The site on this target, the N-acetyltransferase GCN5 from Micromonosporaceae, poses a mixed chemical problem. A binder must cover hydrophobic side chains while satisfying the charged groups and exposed backbone around them. Here the binder is a nanobody, and all structures and binding effects come from calculation, not experiment.

Target sequence: MIHVRPATAADVPVIVDLLEDIERYYGNNAVLPDRASREQQAIALLFRPSPAAHVLLAVTDGHTAGLASYSLLWPAEGVTASLYLKELYIRDGYRRHGIGTRLLKHICAIAADNGYSRVEWTTDKNNPTADTFYAQLGAATNPDKTLYRVDGNTLTRLAQH

Starting nanobody: QVKLQQSGGGLVQPGGSLRLSCAASESFSIDSIMGWYRQAPGNQRELVATIFADGVALYADSVKGRFTISRDNAKNTVYLQMNNLEPGDTAVYYCNLETLVSLPGFKNYWGQGTQVTVSS

Predicted structure:
């Protein structure tokens, strides 16, 4: 039986495990801080009074099978919020149970129950499988937006007086 | 690991019919897209038909009205019924399973391919 629930601070070890799985899935070989530091960072960002994001876990037979991470973006339609789904991941060995769609539907239910006007996420450009899958669910694209990023030395420079 | 075992195919005259089958070693889920692709010599592999968990099907324009894709969830099998076959349908047909891993990421599985030849 699949159960979706909000994560708590007790889940930080499994959240960090899942983040490692996600890095491996994307082929990222960057050197990471030590485990204890990563767990403390997750606590500080996710389980403070104004958390940076909310994490849902999919659990089956006592095992964590996947996660979704989302944040709110304001403003959206009128004075509502947009629910931004930043990450969705299903662990290897658990991909035969519809967990991904279960998590996505749970995210949509949260948005509907709270009066948020939309749920948004991104995929890679030139990704026909994702395009087909999400279009069948009724999702539409917004081609009028460009995502800009400032990071690294540029971020440091721009943050100066 | 999902394995896809194809069966069916062969030689048929124009106007004839064939049914292709693709049995998956594991259950389908709502996170999965099943489909059929084909590749004629000298051409790129092209989509023929796709089926979703709810049974909705999409078809390439060249096969609409002649081909039908279907699923049997109890047997973990997808079928392609091909009617009114034409010489232009001659190709190797590949079964495909794609399953959701992450927002942009899908894991992809291919069957071994089966030859369909339509000749007068």
């Amino acid at each position: 039986m699949i159960h979706v629930r909000p994560a708590t601070a007790a889940d930080v070890p499994v959240i960090v495990d899942l983040l490692e799985d996600i890095e491996r899935y994307y082929g990222n070989n960057a050197v990471l801080p030590d485990r204890a530091s990563r767990e403390q960072q997750a606590i500080a960002l996710l389980f403070r009074p104004s958390p940076a994001a909310h994490v849902l876990l999919a659990v089956t037979d006592g095992h964590t099978a996947g996660l979704a991470s989302y944040s709110l973006l304001w403003p959206a339609e009128g004075v509502t919020a947009s629910l931004y789904l930043k990450e969705l991941y299903i662990r290897d060995g658990y991909r035969r149970h519809g967990i991904g769609t279960r998590l996505l539907k749970h995210i949509c239910a949260i948005a509907a129950d709270n009066g948020y006007s939309r749920v948004e996420w991104t995929t890679d450009k030139n990704n026909p499988t994702a395009d087909t899958f999400y279009a069948q669910l009724g999702a539409a694209t917004n081609p009028d937006k460009t995502l800009y990023r400032v990071d690294g030395n540029t971020l440091t420079r721009l943050a100066q007086h | 690991q999902v394995k896809l075992q194809q069966s069916g195919g062969g030689l048929v005259q124009p106007g004839g019919s064939l049914r292709l089958s693709c049995a998956a070693s594991e259950s389908f889920s709502i996170d999965s897209i099943m489909g059929w692709y084909r590749q004629a010599p000298g051409n790129q592999r092209e989509l023929v038909a796709t089926i979703f968990a709810d049974g909705v099907a999409l078809y390439a324009d060249s096969v609409k009205g002649r081909f039908t894709i279907s699923r049997d969830n109890a047997k973990n099998t997808v079928y392609l019924q091909m009617n009114n076959l034409e010489p232009g349908d001659t190709a190797v047909y590949y079964c495909n399973l794609e399953t959701l891993v992450s927002l942009p990421g899908f894991k992809n599985y291919w069957g071994q391919g089966t030859q369909v030849t339509v000749s007068s």

Residues are numbered sequentially along each chain, not by an antibody scheme. Each mutant carries edits to the parent, the best nanobody so far.

## Mutant 1

Problem: What does G105->S do in CDR3?

Solution: It underperforms the parent in silico. G105 only grazes target Y25, and the serine mutant has no reliable modelled pose, so contacts cannot explain the loss.

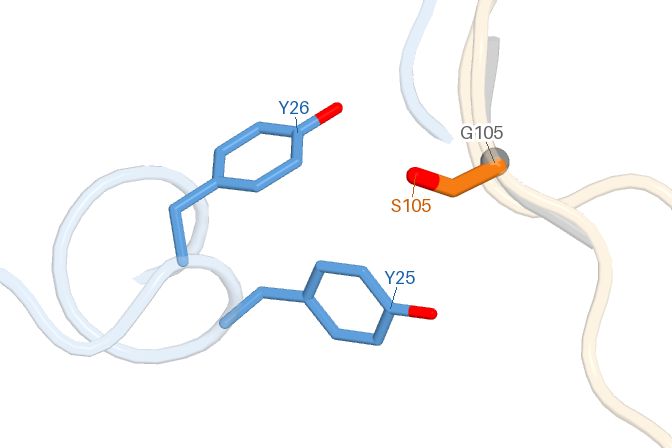
G105->S near target Y25 and Y26, with the old side chain gray, the new one orange and target residues blue. Only one of the repeated predictions is pictured each time, with dashes for its possible hydrogen bonds; the description keeps to bonds found in a majority of the models.

## Mutant 2

Problem: How does P104->R fare in CDR3?

Solution: This mutant outperforms in silico and becomes the parent. Arginine gives up proline's packing against target T123, but keeps the contact with Y26 and the backbone hydrogen bond to N127. It also reaches target D124, forming a salt bridge that plausibly explains the gain.

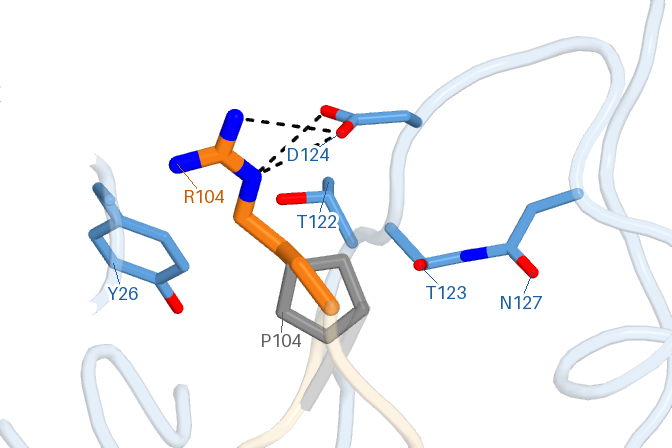
P104->R among target Y26, T123, D124 and N127.

## Mutant 3

Problem: What follows from T99->Q and V101->M in CDR3?

Solution: The mutant matches the parent in silico and is set aside. Position 99 trades target R96 for R95. Methionine, like valine, lies against target Y25, Y89 and R95 and pairs its backbone with I90, suggesting room for either hydrophobic side chain.

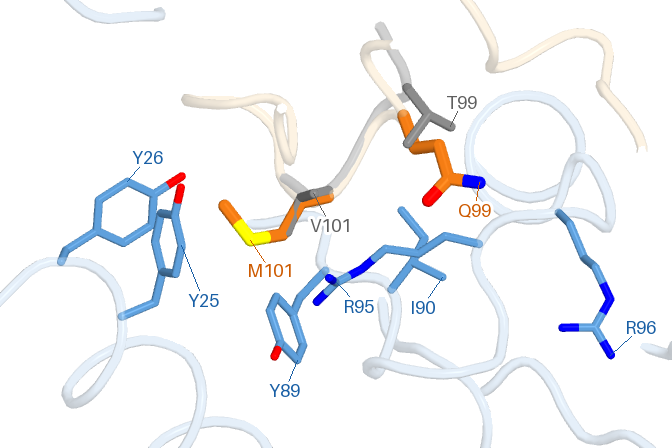
T99->Q and V101->M by target Y25, Y89, I90, R95 and R96.

## Mutant 4

Problem: How do S29->N in CDR1 and V56->S in CDR2 perform together?

Solution: They finish about level in silico, so the parent stays. S29 hydrogen-bonds to the target backbone at R96 and G98; asparagine keeps only the R96 bond and adds packing against H97. Neither residue at 56 touches the target consistently.

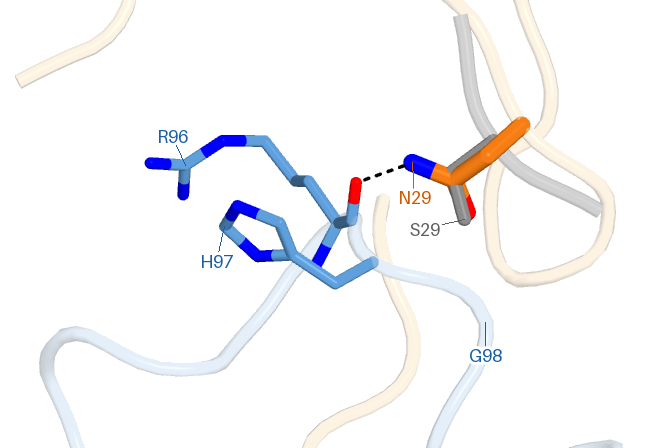
S29->N beside target R96, H97 and G98.

## Mutant 5

Problem: What about V56->S alone?

Solution: It outperforms in silico and is carried forward. Contacts offer no explanation, since position 56 still has no lasting partner on the target. The comparison hints that S29->N offsets this benefit in mutant 4.

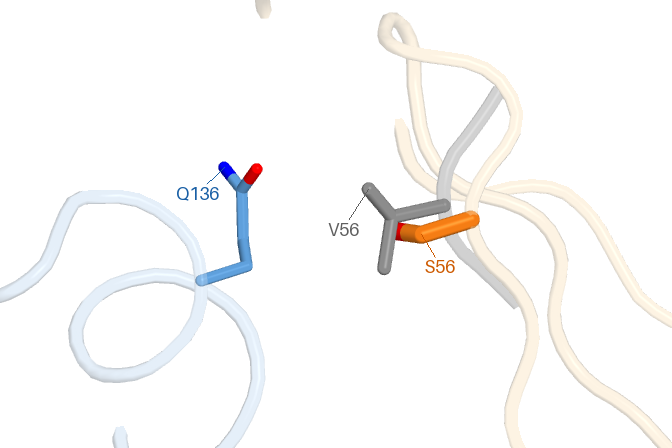
V56->S with target Q136.

## Mutant 6

Problem: What comes of L103->A and G105->R in CDR3?

Solution: In silico, the pair underperforms. Alanine preserves the backbone hydrogen bonds but loses leucine's packing against target L85, E87, L88 and W121. R105 gains contact with target Y25 and Y26 and a salt bridge to D124. The lost packing may outweigh these additions, though the edits are not separated.

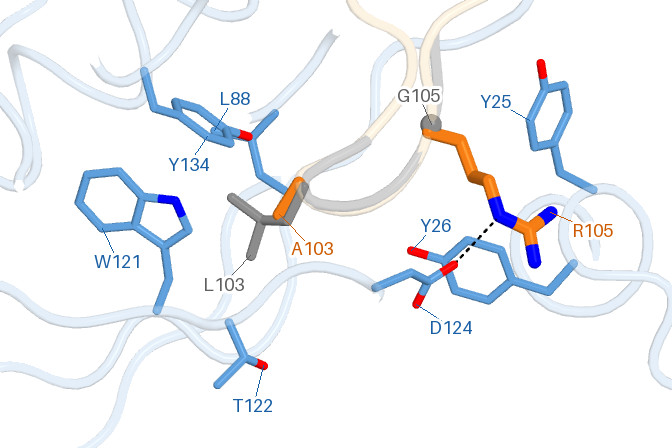
L103->A and G105->R by target Y25, Y26, L88, W121 and D124.

## Mutant 7

Problem: How do I33->L in CDR1 and F52->I in CDR2 affect the design?

Solution: The mutant outperforms in silico, and both edits enter the parent. Position 33 keeps target F133 and adds T132. The smaller I52 releases T132 but retains Q136, while binder L58 now meets T132. These aliphatic side chains may fit the target helix better, although neither edit can be credited alone.

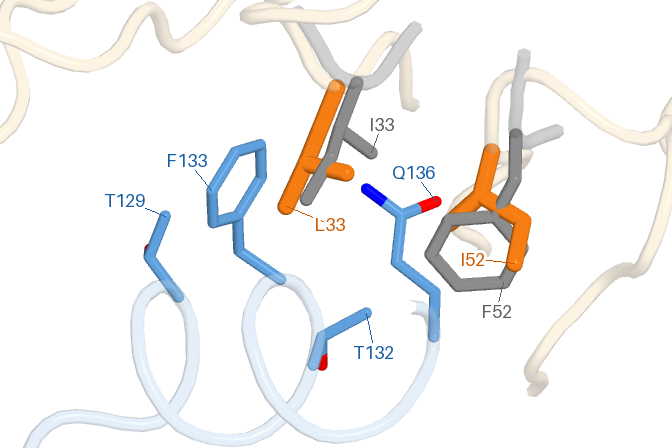
I33->L and F52->I against target T132, F133 and Q136.

## Mutant 8

Problem: What happens with D31->H in CDR1 and E98->R in CDR3?

Solution: This mutant underperforms heavily in silico. D31 hydrogen-bonds to the target backbone at I99, G100 and T101, and to the T101 side chain. Such a helix start suits a carboxylate, because its backbone NH groups are unpaired. H31 retains just a bond from its own backbone to T101. R98 packs against target T129 and F133 but loses glutamate's hydrogen bond to T129. Either loss could contribute.

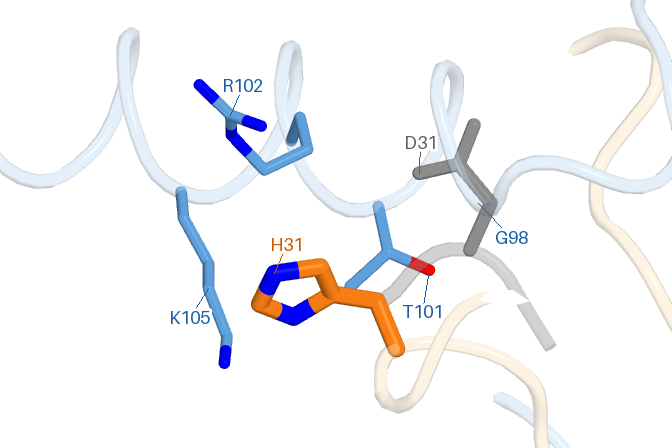
D31->H near target G98, T101 and R102, with the old binder overlaid on the new pose.

## Mutant 9

Problem: How do L33->Q in CDR1 and R104->V in CDR3 compare with the parent?

Solution: They underperform by a wide margin in silico. Glutamine replaces leucine's packing on target T132 with a hydrogen bond and also bonds to the backbone of T129 and F133. Valine packs against target Y26 and T123 but cannot form the D124 salt bridge. That loss fits mutant 2, though placing a polar group against F133 may also cost something.

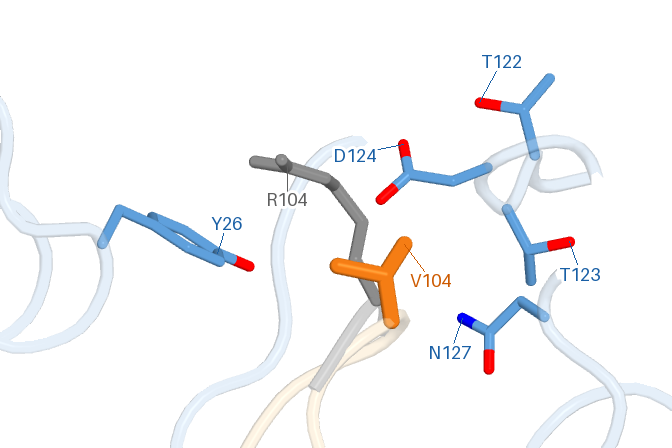
R104->V among target Y26, T123, D124 and N127.

## Mutant 10

Problem: What is the effect of L58->N in CDR2 with G105->F in CDR3?

Solution: The pair badly underperforms in silico. Asparagine abandons leucine's contact with target T132 and only brushes Q136. F105 adds packing against target Y25 and Y26, while binder D31 loses bonds to T101. The extra aromatic contact apparently cannot compensate.

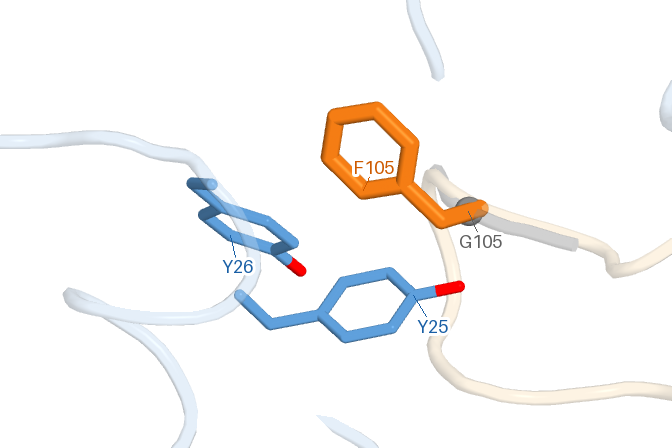
G105->F beside target Y25 and Y26.

## Mutant 11

Problem: Where does G105->Q leave the design?

Solution: It underperforms in silico. Glutamine reaches target Y25 and Y26, but neighboring binder F106 loses its backbone hydrogen bond to Y25. Glycine may allow a loop shape that side chains disturb.

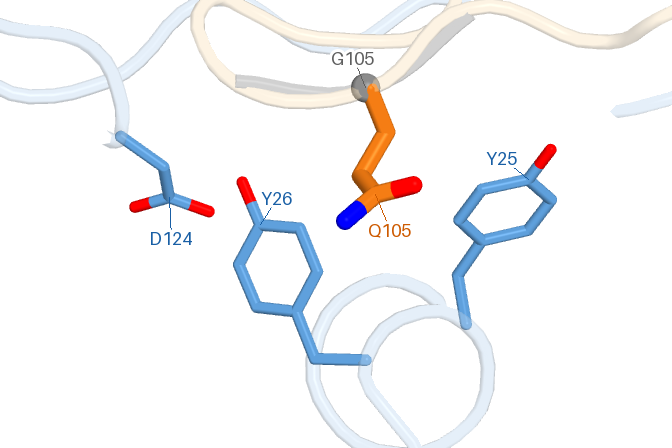
G105->Q near target Y25, Y26 and D124.

## Mutant 12

Problem: What if G105->F accompanies S32->N in CDR1?

Solution: The result is about a tie in silico, and the parent stands. N32 packs against target R96, which serine scarcely reaches. F105 meets target Y25 and Y26, but binder F106 again loses its bond to Y25. Gains and losses may cancel, so glycine is not indispensable.

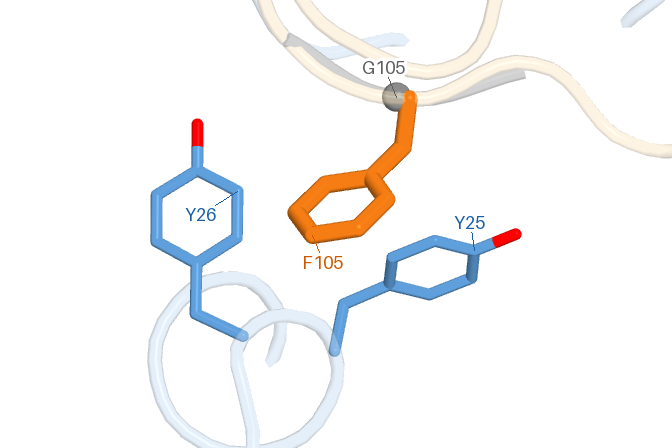
G105->F next to target Y25 and Y26.

## Mutant 13

Problem: How does S29->N fare alone?

Solution: In silico, it underperforms severely. Asparagine keeps both bonds to the target backbone but shifts its packing from R96 to H97, and binder Y109 also loses packing against R96. Serine may fit this loop better, as mutants 4 and 5 suggest, but these modest changes hardly explain the size of the drop.

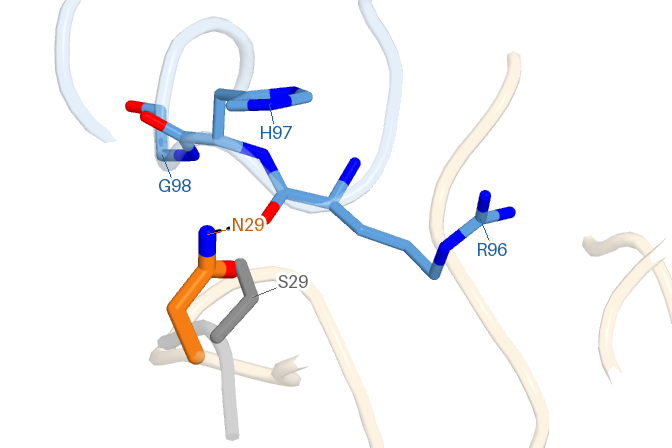
S29->N by target R96, H97 and G98.

## Mutant 14

Problem: What do T99->R and S102->T do in CDR3?

Solution: Together they underperform in silico. T102 keeps serine's hydrogen bond to target Y26 and adds packing against Y25 and Y26. R99 contacts target R95 as well as R96, and binder E26 loses its salt bridge to R96. Crowding positive charges is a possible cause.

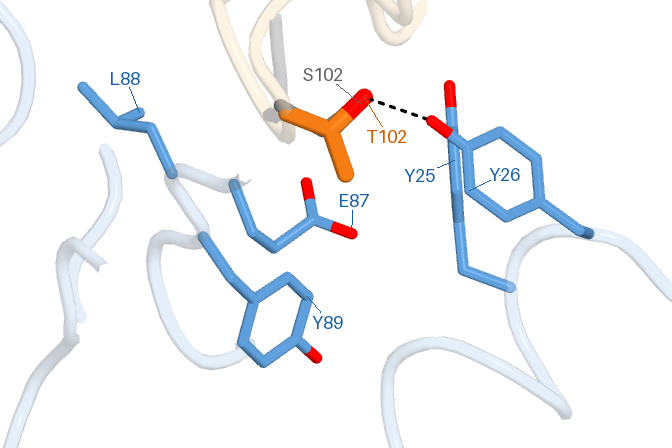
S102->T near target Y25, Y26 and Y89.

## Mutant 15

Problem: What results from pairing L58->N with S102->T?

Solution: The mutant underperforms greatly in silico. T102 retains the bond to target Y26 and packs against Y25, Y26 and Y89, while N58 nearly loses touch with T132. Both mutants containing L58->N fall far behind, which suggests that leucine matters, though the edit is never tested alone.

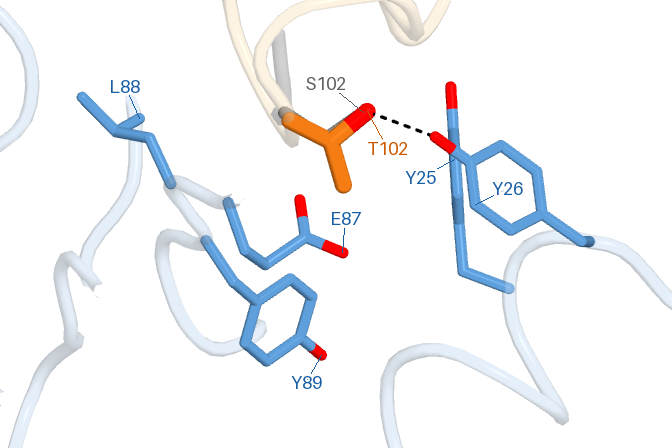
S102->T among target Y25, Y26 and Y89.

## What the target wants

Mutant 7 is the overall best. It carries I33->L, F52->I, V56->S and P104->R, has a confidently predicted interface and far outperforms the starting nanobody in silico.

Final nanobody: QVKLQQSGGGLVQPGGSLRLSCAASESFSIDSLMGWYRQAPGNQRELVATIIADGSALYADSVKGRFTISRDNAKNTVYLQMNNLEPGDTAVYYCNLETLVSLRGFKNYWGQGTQVTVSS

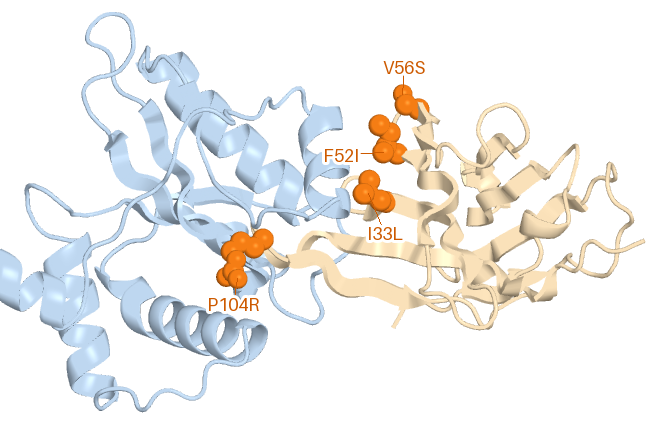
The final complex, with the target pale blue, the binder pale orange and side chains that differ from the start as orange spheres.

The predictions favor a hydrophobic CDR3 core. Binder L100, V101, L103 and F106 together cover target L88, Y89, I90, W121 and F133, with positions 101 and 103 pairing their backbones with the target strand. Beside this core, they favor arginine at 104 for target D124, and aliphatic residues at 33, 52 and 58 along target T132, F133 and Q136.

The favored polar residues are binder D31 at the target helix start, S29 against the preceding loop, E26 opposite target R96 and E98 at target T129. Serine is preferred at 56 for reasons the contacts leave open.

The predictions argue against asparagine at 29, and no replacement tried for G105 improves on it. More tentatively, because the edits come in pairs, they discourage shrinking L103, removing the acids at 31 and 98, making 33 or 58 polar, enlarging S102, and adding positive charge beside target R95 and R96.